# Designing a minibinder against a RelE/ParE family toxin

The target is a type II toxin-antitoxin system RelE/ParE family toxin from Actinomycetes, possibly one domain of it.

Target sequence: MRDYQTVLTAAALRSLRSVPPRVAEPLVAFIFGSLADAPRRRGKPLQRELEGRWSARRGDYRIVYRLDEDTKTMCLLKIDHRADMYRPR

Starting binder, 65 residues: DEEEIKRMIELNKEVIEKQKALSKKGEQLSDEELLTLAKKYGFGSPPLSPAVIIMFRYNAKRAIQ

The predicted pose of the binder on its target:
């Protein structure tokens, strides 16, 4: 195993279900390719109540993940659409 | 949830193992087989979307190489 193995939580799986397939395919390729190859380089650490988690952006989507160095695993916690995160609620 | 994460890691491991065995015969896990495995670990409701199926196949392909 040369790179981080990628797994998703149920929340991340539900997020992917709402992504149109033609958008989901390149997003998944980014996640399992470039992001998994260098998750610390490609993303930024989050702070405050989210400390210990990471964030990366691809197009209109933000990927929130955590790294487990013991198992060499990148665990996707959530995938957010940028527009949904930006809008006031 | 740490338990959910553990189940997902085990699911991914089993998907990879089964895909490796099938790849020796030039075959791939079907969508039904993927759904069955996901259900076994508590992730099969509702049915898998195309995006989630693509995710499992990509993860297995990467691990085999």
């Amino acid at each position: 195993m040369r790179d981080y193995q990628t797994v998703l939580t149920a929340a991340a799986l539900r997020s992917l279900r709402s992504v149109p397939p033609r958008v989901a395919e390149p997003l998944v390729a980014f996640i399992f390719g470039s992001l998994a190859d260098a998750p610390r380089r490609r993303g930024k650490p989050l702070q405050r109540e989210l400390e210990g988690r990471w964030s990366a952006r691809r197009g209109d989507y933000r990927i929130v993940y955590r790294l487990d160095e013991d198992t060499k695993t990148m665990c996707l916690l959530k995938i957010d659409h940028r527009a949904d995160m930006y809008r006031p609620r | 949830d740490e338990e959910e994460i553990k189940r997902m890691i085990e699911l991914n491991k089993e998907v990879i193992e089964k895909q490796k065995a099938l790849s020796k015969k030039g075959e791939q896990l079907s969508d039904e087989e993927l759904l069955t495995l996901a259900k076994k670990y508590g992730f099969g409701s509702p049915p898998l979307s195309p995006a989630v199926i693509i995710m499992f196949r990509y993860n297995a392909k990467r691990a085999i190489q």

The site combines a target strand (T6, V7, L8) with helices bearing hydrophobic L13, L16, V28 and F32, flanked by charged R17, D37 and R66. The binder meets it with helix 1, helix 3 and the loop before helix 3. All structures and effects on binding here are a prediction model's presumably sensible estimates, not measurements.

## Helix 3 and the preceding loop

Problem: What does Y to Q at position 58, in the binder's helix 3, do?

Solution: The predicted effect is neutral, so the starting design stays. Y58 rests against target V28, A29 and F32, but the mutant cannot be placed reliably, so contacts offer no explanation.

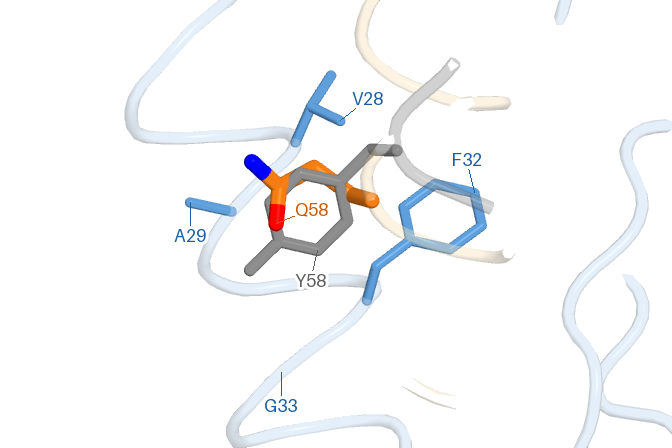
Y to Q at position 58, with the old side chain gray, the new one orange and target V28, A29, F32 and G33 blue. Only one of the repeated predictions is pictured each time, with dashes for its possible hydrogen bonds; the text goes by what most predictions agree on, which may be fewer bonds.

Problem: What about P to Q at loop position 47, with P to V at position 50 in helix 3?

Solution: The prediction hardly moves, and neither change is kept. Position 47 still hydrogen-bonds to target R17 through its backbone, which needs no particular side chain. V50 loses proline's contact with target P21, while new packing on target L13 may compensate.

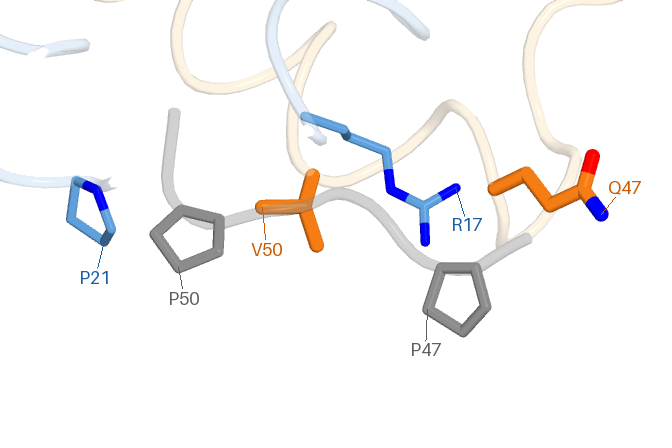
P to Q at position 47 and P to V at position 50, with target R17 and P21.

## Helix 1 and the target strand

Problem: How does helix 1 take E to V at position 4 with I to V at position 9?

Solution: The pair is neutral in prediction and is dropped. Binder E4 hydrogen-bonds to the backbone of target A10, and I9 touches target V7. The mutant's placement is too uncertain to say what the valines do.

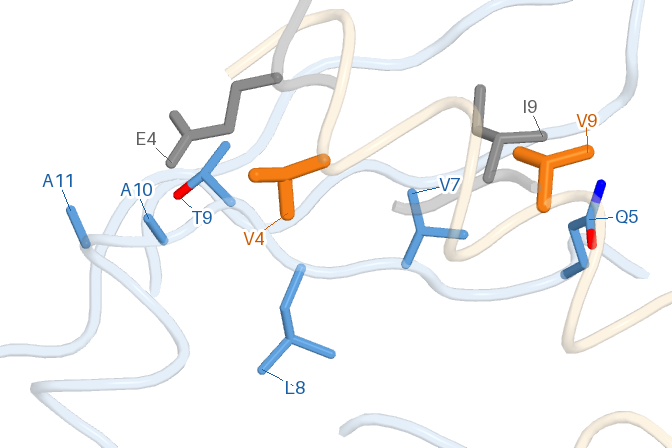
E to V at position 4 and I to V at position 9, with target residues including V7 and A10.

Problem: What follows from N to Q at position 12, also in helix 1?

Solution: The predicted effect is strongly positive, making this the best design so far. N12 only leans on target V7, whereas Q12 also touches target L8 and hydrogen-bonds to the backbone of T6 and L8. One extra methylene probably brings the amide within reach of the strand.

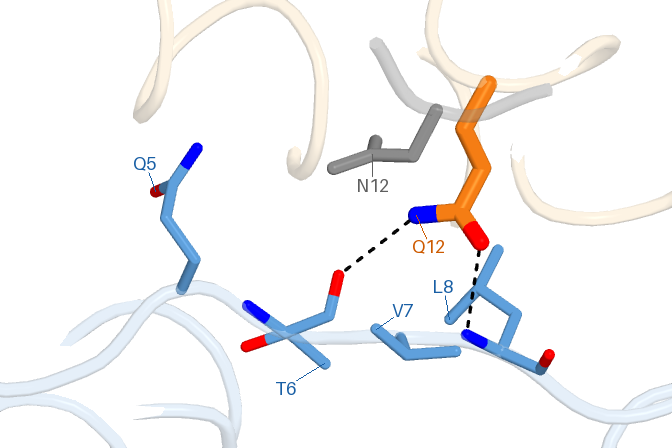
N to Q at position 12, with target Q5, T6, V7 and L8.

## The hydrophobic face and its edges

Problem: What happens with F to T at loop position 43 and A to L at position 51 in helix 3?

Solution: A strongly negative predicted effect rules the pair out. T43 loses a faint contact with target A10, and L51 trades target V19 for L13 while keeping L16. The binder shifts, and its M8 leaves target L8 and L13. Crowding by leucine is plausible, though the changes are not separated.

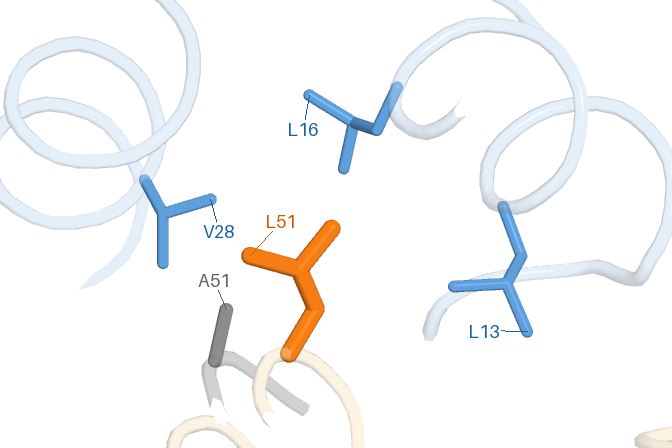
A to L at position 51, the old binder overlaid on the new pose, with target L13, L16 and V28.

Problem: How do I to K at position 9 in helix 1 and Y to F at position 58 fare together?

Solution: Their predicted effect is positive, and both join the best design so far. K9 touches target V7 as isoleucine does. F58 gives up the hydrogen bond that tyrosine by now makes to target E25, but keeps the ring against E25, V28, A29 and F32. These contacts neither explain the gain nor assign it to one change.

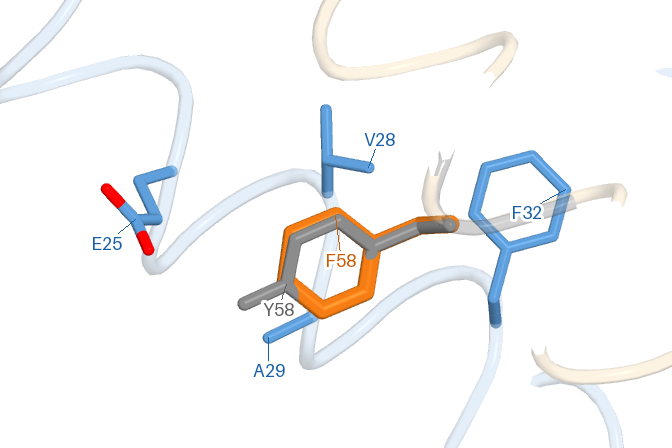
Y to F at position 58, with target E25, V28, A29 and F32.

Problem: What if helix 3 takes F to V at position 56 and A to R at position 63?

Solution: The predicted effect is strongly negative, so both are discarded. Valine loses the ring's contacts with target L8 and L13, and R63 only grazes target D3. The binder moves and its Q12 loses the hydrogen bond to target L8, suggesting that F56 may help seat the interface.

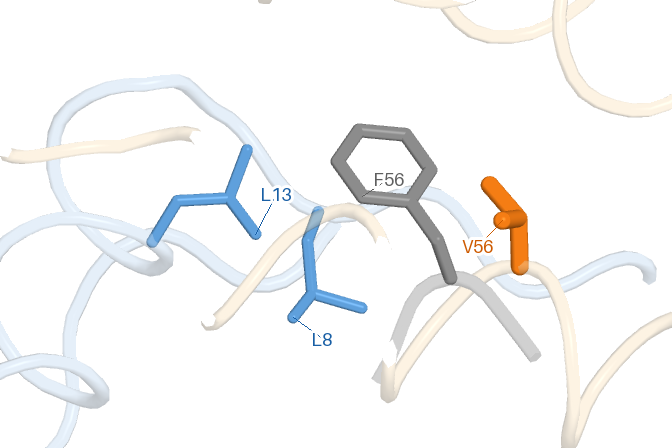
F to V at position 56, with target L8 and L13.

Problem: And A to R at position 63 alone?

Solution: This mutant is negative in prediction, though less so than the pair, and is not kept. Alanine has no stable contact, while arginine forms a salt bridge with target D3. Binder Q12, F56 and F58 each lose some packing, which may outweigh the charge pair.

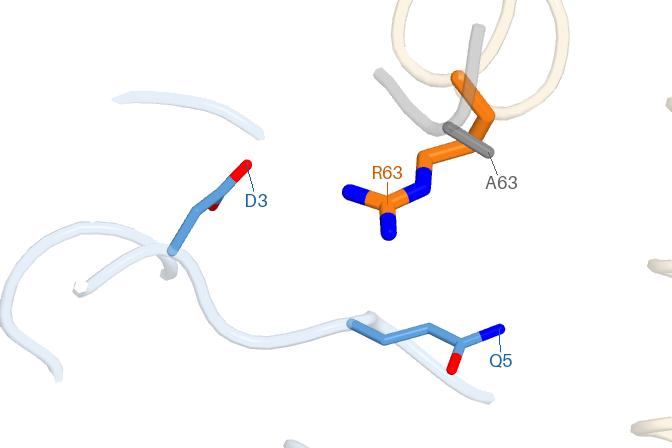
A to R at position 63, with target D3 and Q5.

Problem: What comes of M to A at position 55, midway along helix 3?

Solution: The predicted effect is positive, and A55 enters the best design so far. Methionine reaches target L8, L13, L16, V28 and F32, but alanine touches only V28 and F32. Binder F43 gains contact with target L13. A smaller side chain may let the helix settle with less strain.

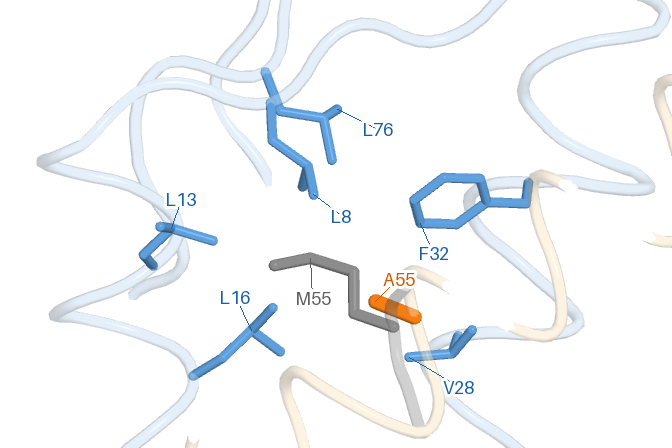
M to A at position 55, with target L8, L13, L16, V28, F32 and L76.

## Around target L16 and R17

Problem: What do S to D at loop position 49 and A to W at position 51 do together?

Solution: They have a large negative predicted effect and are left behind. D49 turns serine's contact with target R17 into a salt bridge, and W51 spreads beyond target L16 to R17, P21 and A24. Binder P46 and P47 lose their hold on R17, which suggests a disturbed loop.

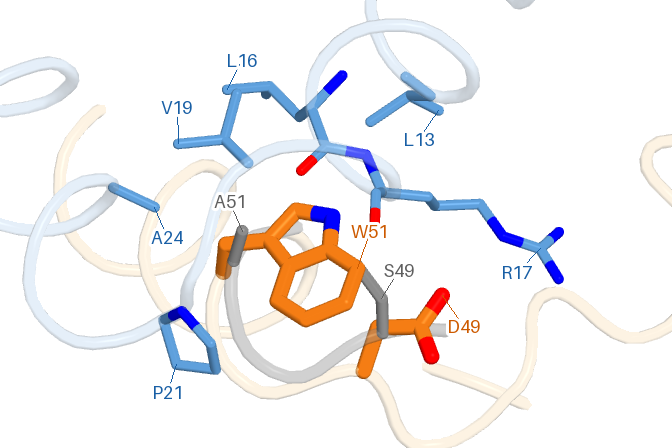
S to D at position 49 and A to W at position 51, with target residues including L16, R17, P21 and A24.

Problem: How about A to L at position 55 with A to R at position 63?

Solution: The predicted effect is strongly negative, and both alanines stay. L55 adds target L8 and L16, recovering some of methionine's contacts, while R63 loses a faint touch on target R2. Bulk at 55 may again be unwelcome, but R63, unfavorable alone in an earlier design, could share the blame.

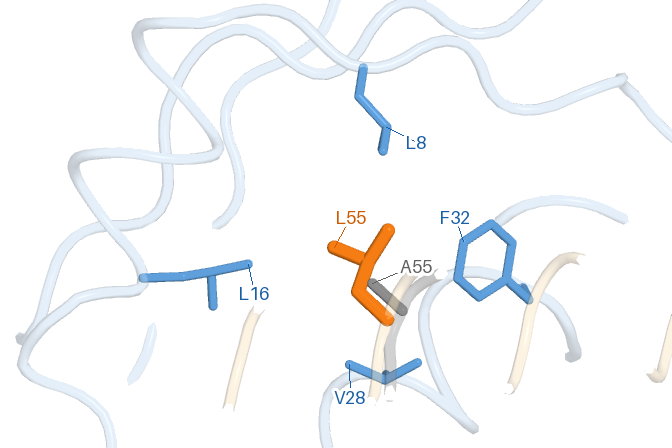
A to L at position 55, with target L8, L16, V28 and F32.

Problem: What does A to W at position 51 do by itself?

Solution: Its predicted effect is strongly negative too, so A51 remains. Alanine sits against target L16, whereas tryptophan lies on target P21, A24 and E25 instead. The space by L16 seems too tight for a large residue, consistent with the leucine mutant.

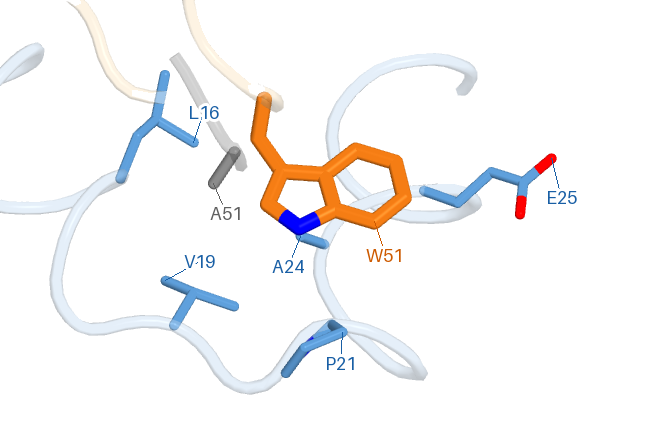
A to W at position 51, with target L16, V19, P21, A24 and E25.

Problem: And S to D at position 49 by itself?

Solution: The predicted effect is negative, and serine is retained. Aspartate adds a salt bridge to target R17, but binder P47 loses its backbone hydrogen bond to that arginine. The loop's existing arrangement may be worth more than the charge pair.

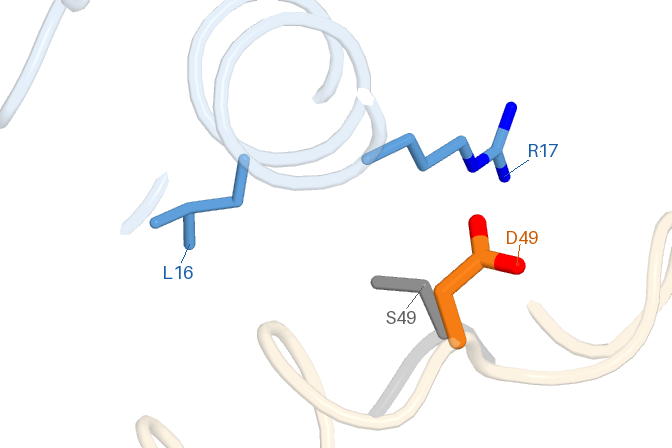
S to D at position 49, with target L16 and R17.

## Helix 1 and the target's strands

Problem: Does E to L at position 2, at the start of helix 1, matter?

Solution: Essentially no effect is predicted, and E2 stays. In the best design so far it forms a salt bridge with target R66. Leucine makes no lasting contact, so that bridge appears dispensable.

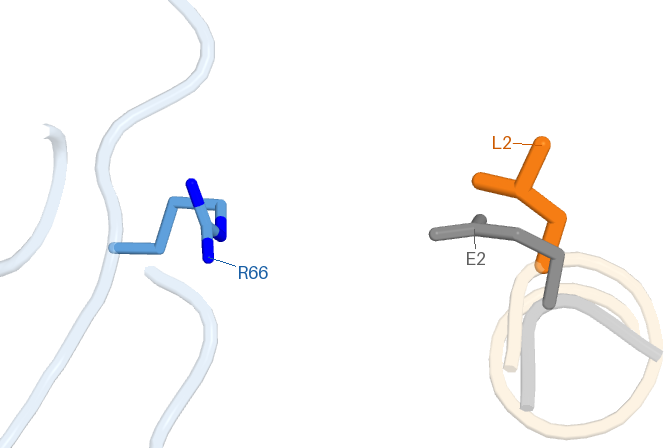
E to L at position 2, with target R66.

Problem: What results from Q to Y at position 12?

Solution: The predicted effect is strongly negative, so glutamine is kept. Tyrosine touches target V7 and hydrogen-bonds to the backbone of target L8, but loses the bond to T6. Its hydroxyl presumably cannot replace an amide that engages both.

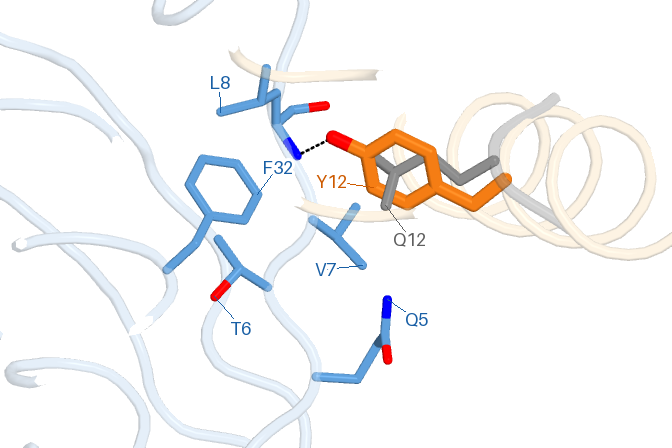
Q to Y at position 12, with target Q5, T6, V7, L8 and F32.

Problem: What does reversing a charge, E to K at position 2, do?

Solution: The predicted effect is neutral, and the change is not adopted. Lysine loses the salt bridge to target R66 and finds no steady partner, again suggesting that this position contributes little.

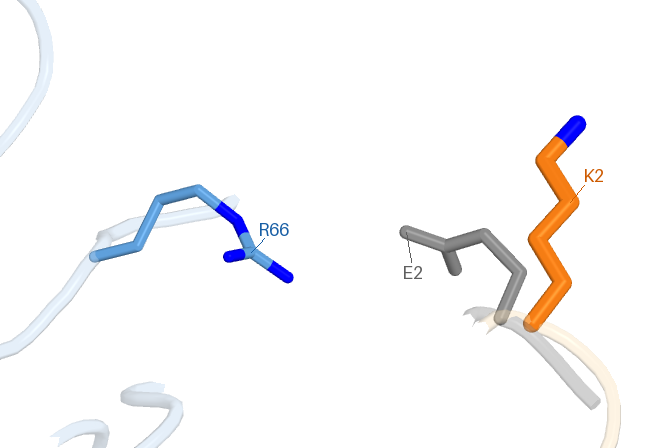
E to K at position 2, with target R66.

## The whole interface

The best design overall carries K9, Q12, A55 and F58. Its predicted interface is confident, and the predicted effect relative to the start is strongly positive.

Final binder: DEEEIKRMKELQKEVIEKQKALSKKGEQLSDEELLTLAKKYGFGSPPLSPAVIIAFRFNAKRAIQ

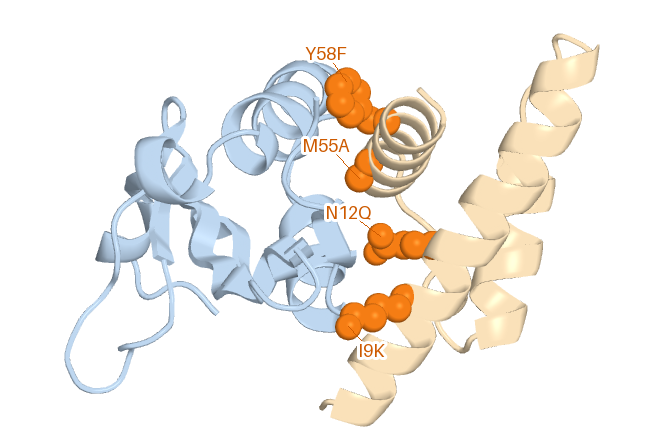
The final complex, with the target pale blue, the binder pale orange and side chains that differ from the start as orange spheres.

The predictions favor glutamine at binder position 12, bonding to the backbone of target T6 and L8. Along helix 3 they favor small residues at 51 and 55, facing target L16, V28 and F32. Phenylalanines at 56 and 58 cover nearby hydrophobic surface, though neither is shown alone to be essential. In the loop, S49 and the backbone of position 47 hold target R17, while position 2 in helix 1 is tolerant. The predictions argue against bulk at 51 and probably 55, tyrosine at 12, and salt bridges from 49 or 63 that come at the cost of existing contacts.